# Substitutions in a nanobody against TusB

The target is protein TusB from Enterobacterales: MLYTVSRSPYQDDFNAMLGLISDTDDVLLIQNGVLLGINENRYLIELLRTGAGIYALEADIAARGLIEQISNRVQVIDYKGFVNLTVKHKQNFAW

The starting nanobody, numbered sequentially along its chain: QVQLVESGGGLVQAGGSLRLSCAASGSGFSIHLMGWYRQAPGKQREVVATSDSGGKTEYADSVKGRFTISRDNDKNTVDLQMNNLKPEDTADYYCRAETIDDNYYPSVYWGQGTQVTVSS

Here is the predicted structure of the unmutated complex.
């Protein structure tokens, strides 16, 4: 499953999302969702525990001035990497 | 395809040290992130330490100052030096790598795990 996150969730919504993610899934941070990938964000630690691949779209990071703040545990990808993630998974789920 | 092989686990007394090693094999890829995860019986898996291809490292708070990750990009290996080991460090330790292939296809690979037991 590819989980696409376009906004920072409230705590209850985040806990529900965590319960669904396995280490064969990928999480893609886009739009305001890229804020989950910044250093010191405690939600990032919980995402990392799932073992899923954590990705963020470069254009959305740059548009928000976050290049210096994104954790190195998040793989920054361009549009080509984004398309390949969507092809990799049979199902995509927008959170 | 990529294979990850861990080694170096075992039984050690509290206060002792172990060095884990992981080697990635295969062709047609580059490795962005390599690191170590652990899972103790009855607990959630946790990230222990990671190293990117540029040498930047990150550690779990519980291991800072005691564990050191080091990476050799030429050999595609990542080692974890574990010092001042505590019984709480007892777990299965897994190597994990994030890759991208020549067609920009991103993938995640896991090793089989190596057991670390710290006796009191």
């Amino acid at each position: 499953m590819l989980y696409t996150v376009s906004r920072s969730p409230y705590q209850d919504d985040f806990n529900a999302m965590l319960g669904l993610i396995s280490d064969t899934d990928d999480v893609l941070l886009i739009q305001n969702g890229v804020l989950l990938g910044i250093n010191e964000n405690r939600y990032l630690i919980e995402l990392l525990r799932t073992g899923a691949g954590i990705y963020a779209l470069e254009a959305d990071i740059a548009a928000r001035g976050l290049i210096e703040q994104i954790s190195n545990r998040v793989q920054v990808i361009d549009y080509k990497g984004f398309v390949n993630l969507t092809v990799k998974h049979k199902q995509n789920f927008a959170w | 395809q990529v294979q990850l092989v861990e080694s170096g686990g075992g039984l050690v007394q509290a206060g002792g040290s172990l060095r884990l090693s992981c080697a990635a094999s295969g062709s047609g890829f580059s490795i962005h992130l390599m690191g170590w995860y652990r899972q103790a019986p009855g607990k959630q898996r946790e990230v222990v330490a990671t190293s990117d291809s540029g040498g930047k490292t990150e550690y779990a708070d519980s291991v800072k100052g005691r564990f050191t990750i080091s990476r050799d990009n030429d050999k595609n290996t990542v080692d974890l030096q574990m010092n001042n080991l505590k019984p709480e460090d007892t777990a299965d330790y897994y190597c994990r790598a994030e890759t991208i292939d020549d067609n920009y296809y991103p993938s995640v690979y896991w090793g089989q795990g190596t057991q670390v037991t710290v006796s009191s």

All structures and outcomes here come from computational prediction, and none is measured.

## Mutant 1: L33F and Y105H

The binder's Leu33, in CDR1, packs against target Arg73, while its Tyr105, in CDR3, lies against target Asn84 and Lys88. For L33F with Y105H, the model expects binding to fall. The mutant has no reliable predicted pose, and either substitution could be responsible. The starting nanobody remains the best design so far.

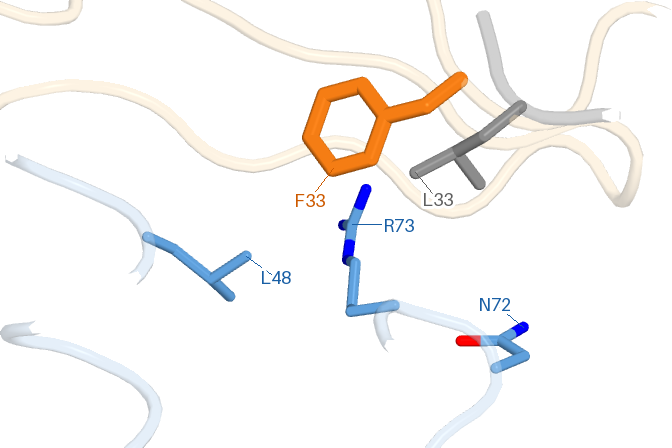
L33F is shown with target Leu48, Asn72 and Arg73, with the old side chain gray, the new one orange and target residues blue. Here and below, any dashes link polar atoms that lie close in one sampled model; some don't hold up in repeat predictions, and the text doesn't count them.

## Mutant 2: S107L

Ser107 in the binder's CDR3 only grazes target Tyr55 and Lys88. The S107L mutant is predicted to bind more weakly than the best design so far and is set aside. Its position on the target is uncertain, but a bulky hydrocarbon may be a poor neighbor for the charged tip of Lys88.

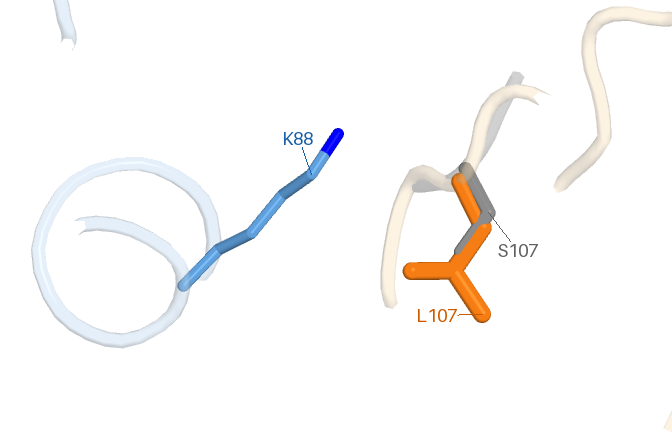
S107L is shown beside target Lys88.

## Mutant 3: L33F and Y104I

L33F is now paired with a substitution at binder Tyr104, a CDR3 residue that packs against target Lys80 and hydrogen-bonds through its backbone to target Asn84. With L33F and Y104I in place, modelled binding is worse, and both are dropped. No dependable pose emerges, and the effects of the two substitutions cannot be separated.

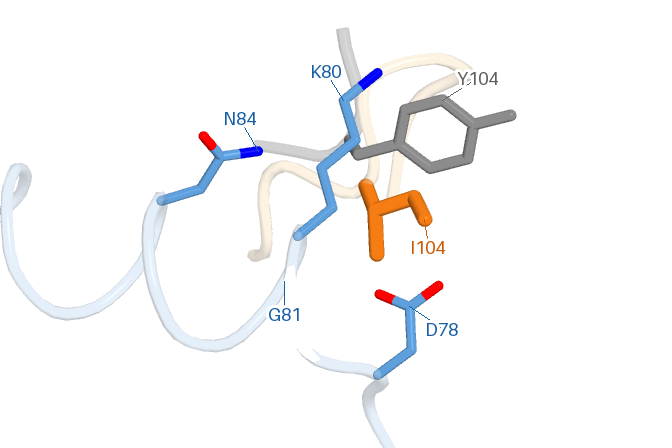
Y104I is shown with target Asp78, Lys80, Gly81 and Asn84.

## Mutant 4: H32F

The binder's His32, in CDR1, rests against Gln75 on a target strand. For H32F, the model expects weaker binding, so histidine stays. The mutant cannot be placed with confidence. Phenylalanine keeps a flat ring but lacks histidine's nitrogens, which may matter beside a polar amide.

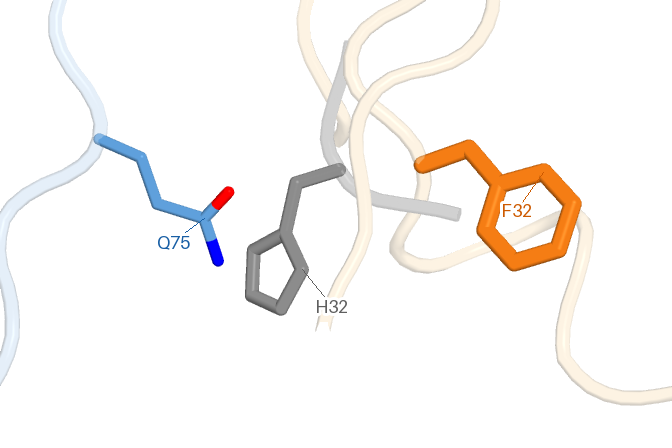
H32F, overlaid on the earlier design's pose, is shown with target Gln75.

## Mutant 5: K56H and R96W

Binder Lys56, in CDR2, packs against target Asn72 and hydrogen-bonds to it through the backbone. Binder Arg96, in CDR3, hydrogen-bonds to the backbone of target Gly51 and Ala52. The K56H and R96W mutant is predicted to bind less well than the best design so far and is discarded. Its pose is unresolved. A rigid tryptophan is unlikely to reproduce arginine's hydrogen bonds, although K56H may also contribute.

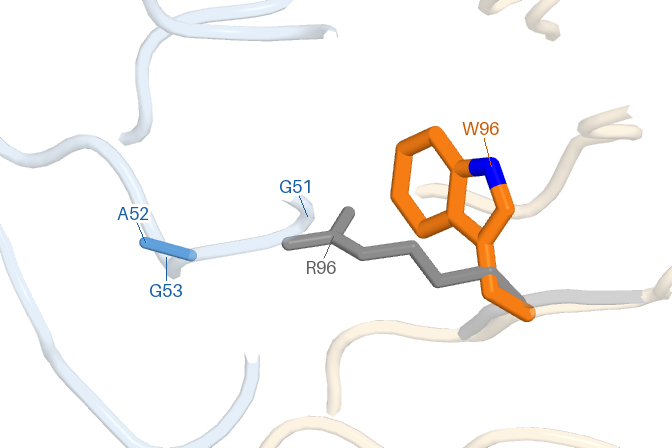
R96W, overlaid on the earlier design's pose, is shown with target Gly51, Ala52 and Gly53.

## Mutant 6: L33Y and S107I

These substitutions replace binder Leu33, against target Arg73, and binder Ser107, at the edge of target Tyr55 and Lys88. With L33Y and S107I in place, the computed interaction weakens, and neither is kept. The model finds no convincing pose. Isoleucine may share leucine's drawback at position 107, but the added ring at position 33 clouds the comparison.

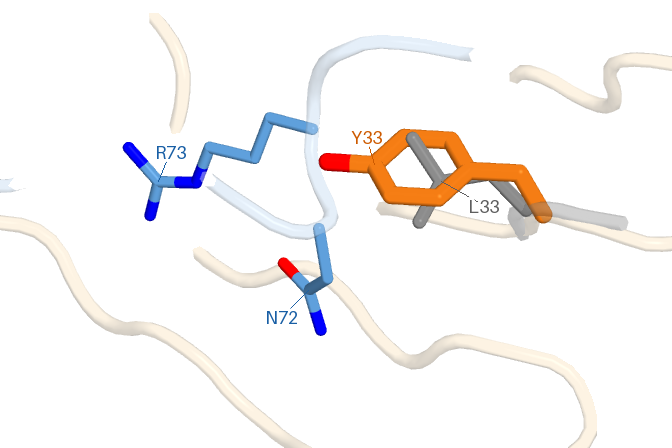
L33Y, overlaid on the earlier design's pose, is shown with target Asn72 and Arg73.

## Mutant 7: K56T

Here binder Lys56, which lies against target Asn72, changes alone. For K56T, the model expects binding to drop, so lysine is retained. No trustworthy pose is available to explain why. Threonine can still form backbone hydrogen bonds, so the cause may lie in its shorter, branched shape or its lack of charge.

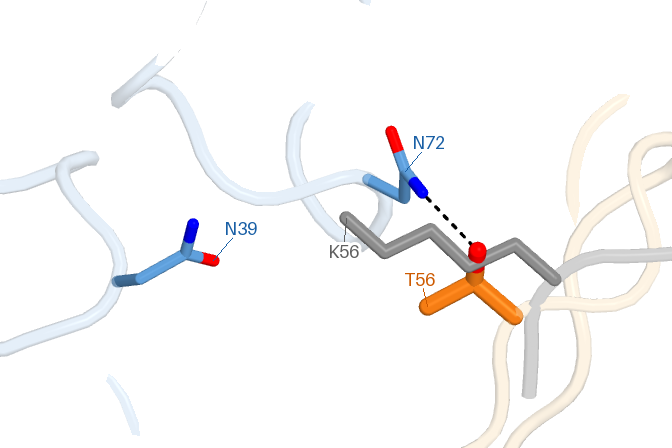
K56T is shown with target Asn39 and Asn72.

## Mutant 8: L33T

This substitution puts a smaller, more polar residue in place of binder Leu33, which packs against target Arg73. L33T is predicted to bind more weakly than the best design so far and is not adopted. Its placement is uncertain, but threonine may offer too little nonpolar surface to the arginine's long side chain.

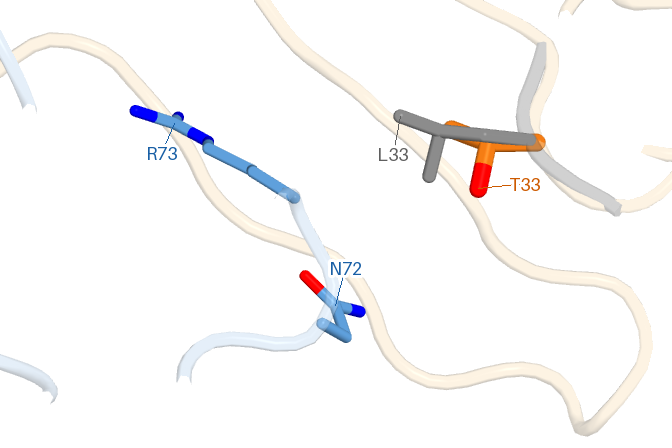
L33T, overlaid on the earlier design's pose, is shown with target Asn72 and Arg73.

## Mutant 9: L33F and K56N

Binder Leu33 and Lys56 meet neighboring residues of one target loop, Arg73 and Asn72 respectively. With L33F and K56N in place, predicted binding is poorer, and the pair is dropped. The pose is again unreliable. Each mutant containing Phe33 has fared worse, but each carries another substitution, so the ring alone cannot be blamed.

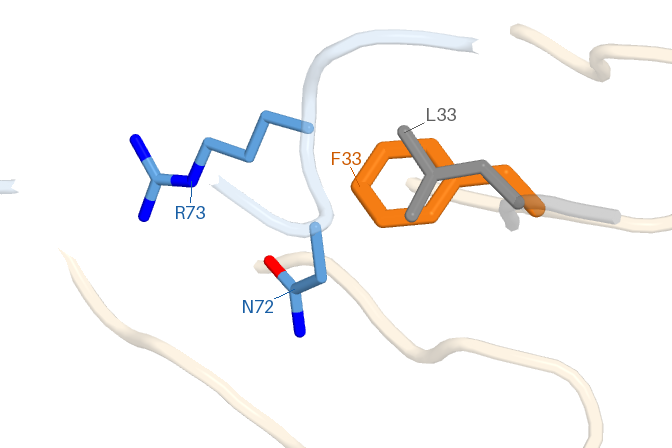
L33F is shown with target Asn72 and Arg73.

## Mutant 10: L33R

A positive side chain replaces binder Leu33 next to target Arg73. For L33R, the model expects binding to decline, and leucine stays. No clear pose results, though repulsion between the arginines is plausible. Together with L33T, this suggests that the position favors a nonpolar side chain.

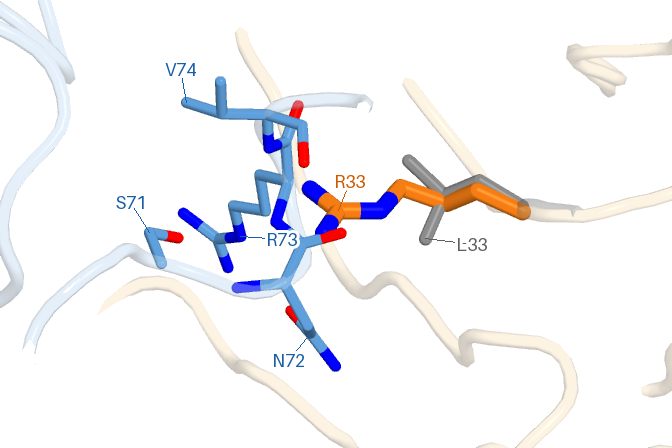
L33R, overlaid on the earlier design's pose, is shown with target Ser71, Asn72, Arg73 and Val74.

## Mutant 11: I100T

Ile100 in the binder's CDR3 makes only glancing contact with target Gln75. The I100T mutant is predicted to bind about as strongly as the best design so far, which remains the starting nanobody. Threonine brushes Gln75 just as lightly, so the position probably contributes little to the interface.

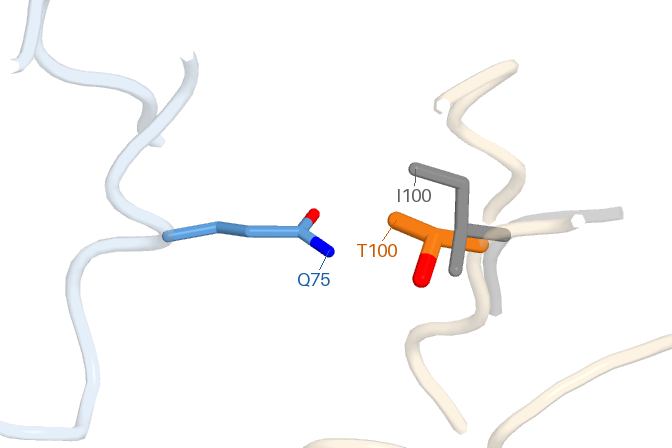
I100T is shown beside target Gln75.

## Mutant 12: L33M and E58T

Binder Leu33 and the CDR2 residue Glu58 both pack against target Arg73. Glu58 also forms a salt bridge with it, packs against target Asn72, and hydrogen-bonds to target Ser71 and the Asn72 backbone. With L33M and E58T in place, modelled binding is worse, and neither is kept. The pose is uncertain. Threonine cannot form the salt bridge, but the methionine may carry a cost of its own.

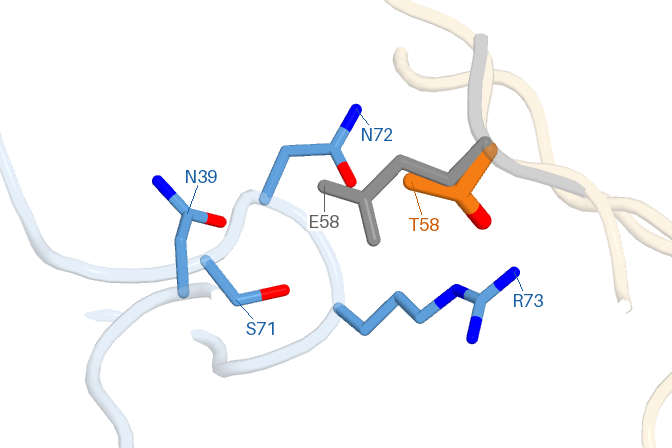
E58T, overlaid on the earlier design's pose, is shown with target Asn39, Ser71, Asn72 and Arg73.

## Mutant 13: Y104R and S107N

Binder Tyr104 packs against target Lys80 and makes a backbone hydrogen bond to target Asn84, while binder Ser107 skims target Tyr55 and Lys88. For Y104R with S107N, the model expects binding to rise, and this mutant becomes the best design so far.

Arg104 preserves the tyrosine's contacts and adds a salt bridge to target Asp78, although its charge comes close to that of Lys80. Asn107 hydrogen-bonds to Lys88, which leucine and isoleucine side chains cannot do. Elsewhere, binder Glu58 stops packing against target Arg73. Either new polar contact could account for the gain.

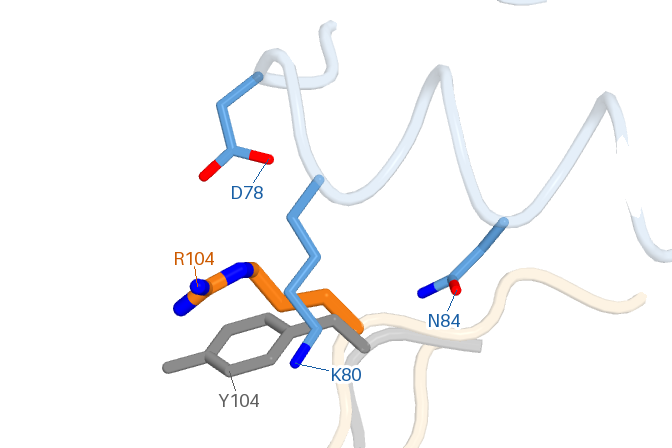
Y104R is shown with target Asp78, Lys80 and Asn84.

## Mutant 14: H32F

In the design carrying Arg104 and Asn107, binder His32 packs against target Gln75 and also hydrogen-bonds to the backbone of target Asn72. The H32F mutant is predicted to bind far more weakly than the best design so far and is discarded. It has no dependable pose. Phenylalanine cannot make that hydrogen bond, and its poor showing in both backgrounds suggests a need for histidine's polar ring.

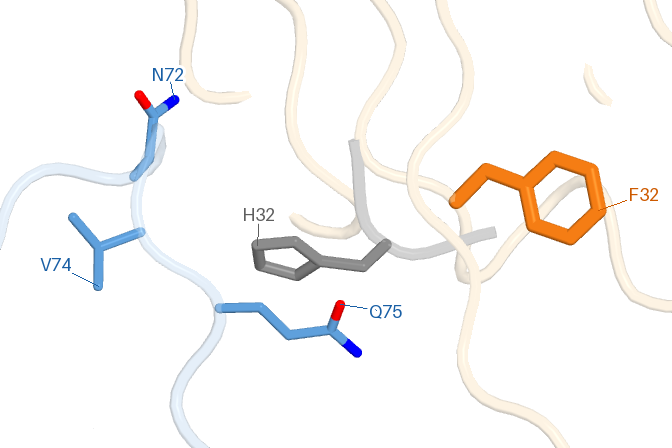
H32F, overlaid on the earlier design's pose, is shown with target Asn72, Val74 and Gln75.

## Mutant 15: E98D

Glu98 in the binder's CDR3 lightly touches target Arg73 and Gln75. With E98D in place, predicted binding is far better, and this mutant becomes the best design so far.

Asp98 keeps the negative charge on a shorter side chain and only grazes Gln75, so its own contacts do not explain the gain. Elsewhere, the binder's framework Arg45 gains packing against target Asp23, and its Asp52 gains a hydrogen bond to target Asn72. Binder Lys56 loses its backbone hydrogen bond to Asn72, and Glu58 no longer packs there. The shorter residue may let the nanobody settle differently.

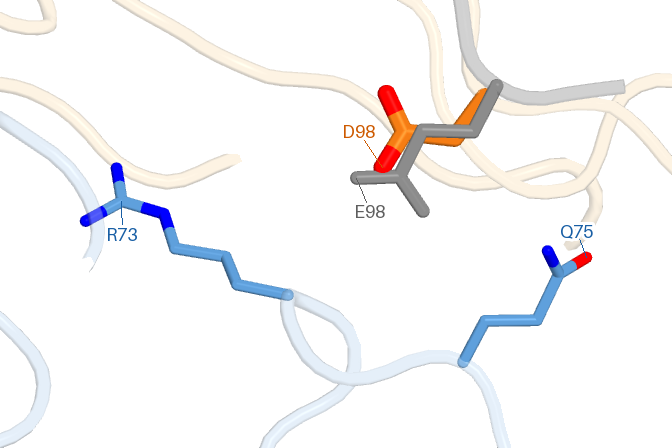
E98D is shown with target Arg73 and Gln75.

## Mutant 16: D52N and P106W

Binder Asp52, in CDR2, packs against and hydrogen-bonds to target Asn72. Binder Pro106, in CDR3, sits against target Tyr55 and Leu85, with a backbone hydrogen bond to target Lys88. For D52N with P106W, the model expects binding to fall sharply, and both are dropped.

Asn52 hardly reaches Asn72. Trp106 keeps the Tyr55 and Lys88 contacts but trades Leu85 for target Gln75 and Ile77. Binder Thr50 and Glu58 gain contacts with target Asn72 and Ser71, respectively. Meanwhile binder His32 loses its packing on Gln75, Arg45 its packing on target Asp23, and Asn103 its backbone bond to target Asn84. The interface appears to shift, and either substitution could be the cause.

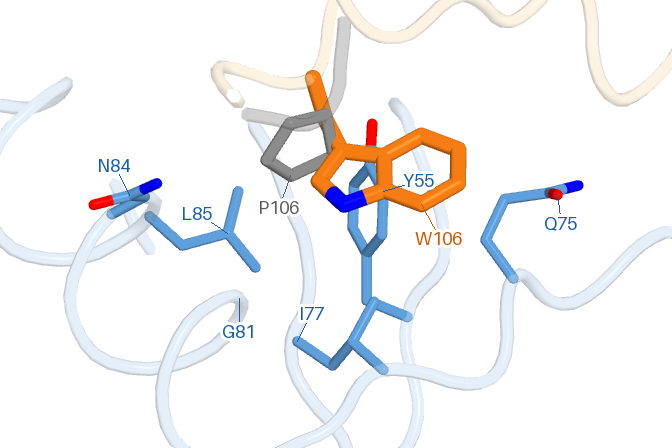
P106W is shown with target Tyr55, Gln75, Ile77, Gly81, Asn84 and Leu85.

## Mutant 17: Y105F

This substitution removes the hydroxyl from binder Tyr105, which packs against target Asn84 and Lys88. Y105F is predicted to bind about as well as the best design so far and is not carried forward. Phenylalanine packs against the same residues, and binder Val47 gains contact with target Leu48. The ring appears to be sufficient without the hydroxyl.

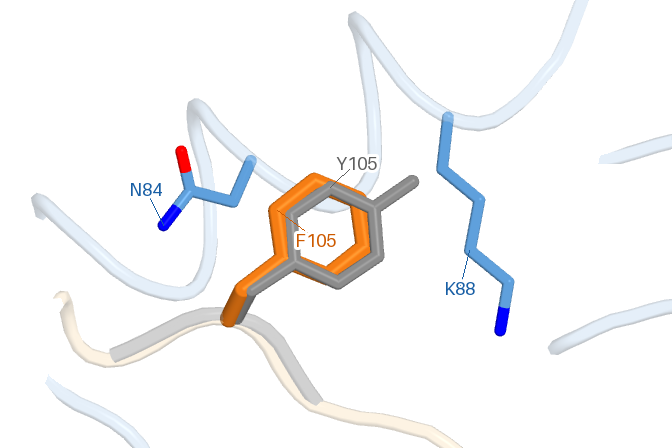
Y105F is shown with target Asn84 and Lys88.

## Mutant 18: R96S

Binder Arg96 hydrogen-bonds to the backbone of target Gly51 and Ala52. With R96S in place, computed binding is far worse, so arginine stays. Serine makes no lasting contact with the target. Arginine's length and hydrogen-bond donors probably let it anchor this loop, a reading that also fits the earlier mutant containing R96W.

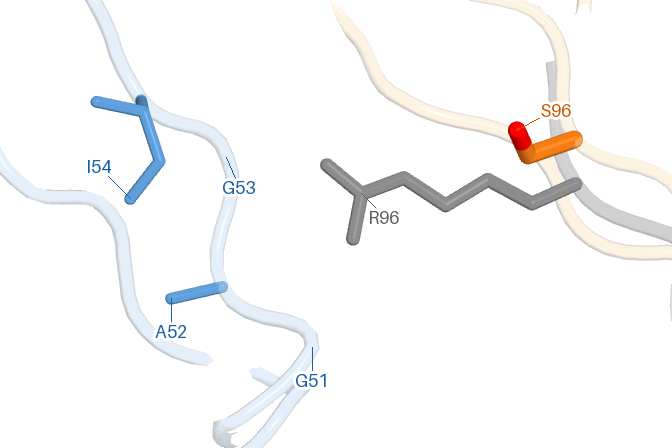
R96S is shown with target Gly51, Ala52, Gly53 and Ile54.

## Mutant 19: R104Y

This substitution restores tyrosine in place of binder Arg104, which forms a salt bridge with target Asp78 and contacts target Lys80 and Asn84. For R104Y, the model expects binding to fall, and arginine is retained.

Tyrosine keeps the Lys80 packing and the backbone bond to Asn84 but loses the salt bridge. Hydrogen bonds also reshuffle along target residues 71 to 73, and binder Arg45 loses its packing on target Asp23. Because Asn107 and Asp98 are unchanged, this mutant isolates a benefit from Arg104, probably its pairing with Asp78.

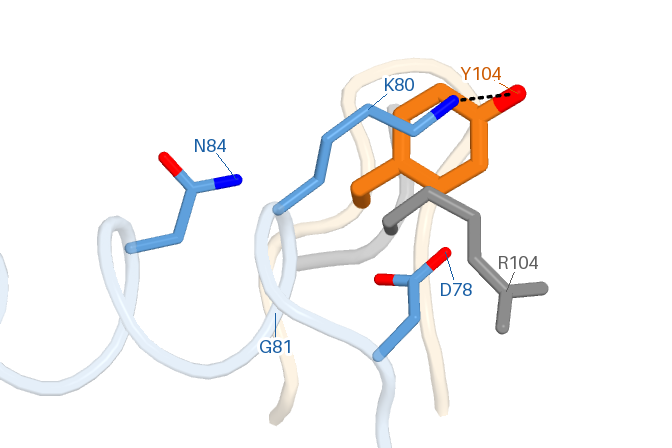
R104Y is shown with target Asp78, Lys80, Gly81 and Asn84.

## The final design

The best design overall is mutant 15, which carries E98D, Y104R and S107N. It is predicted to bind far better than the starting nanobody, and its interface is modelled with confidence.

Its sequence is: QVQLVESGGGLVQAGGSLRLSCAASGSGFSIHLMGWYRQAPGKQREVVATSDSGGKTEYADSVKGRFTISRDNDKNTVDLQMNNLKPEDTADYYCRADTIDDNRYPNVYWGQGTQVTVSS

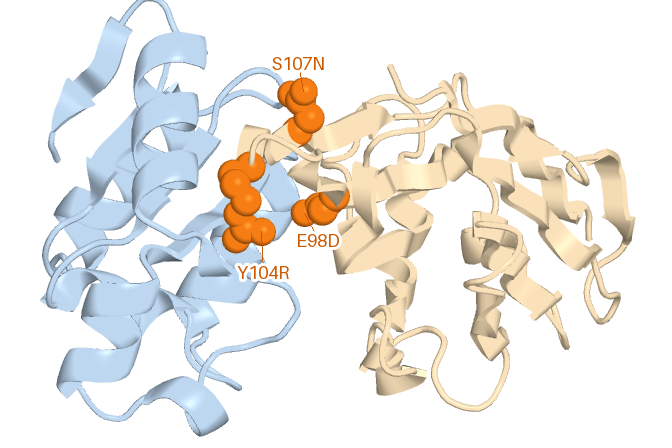
The final complex shows the target in pale blue and the binder in pale orange, with side chains that differ from the start as orange spheres.

## What TusB favors in a binder

In CDR3, the predictions favor long, positive side chains at two positions: Arg96, reaching the backbone of target Gly51 and Ala52, and Arg104, pairing with target Asp78. Along the target's Asn84 to Lys88 helix, either tyrosine or phenylalanine serves at binder position 105. Binder Pro106 packs on target Tyr55 and Leu85, and binder Asn107 hydrogen-bonds to Lys88, although neither is tested alone. Aspartate is strongly preferred to glutamate at position 98, apparently for indirect reasons, while position 100 accepts isoleucine or threonine.

At the target's Asn72 and Arg73 loop, the predictions favor the binder's polar His32 ring and nonpolar Leu33, with binder Thr50, Asp52 and Glu58 adding contacts. The framework contributes Arg45, in a salt bridge with target Asp23, and Trp110, against target Gly51.

The single substitutions to avoid, as modelled, are phenylalanine at 32, threonine or arginine at 33, threonine at 56, serine at 96, leucine at 107 and a return to tyrosine at 104. Added bulk at 33 or 106 and replacement of the acids at 52 or 58 also look unfavorable, but that evidence comes only from double mutants.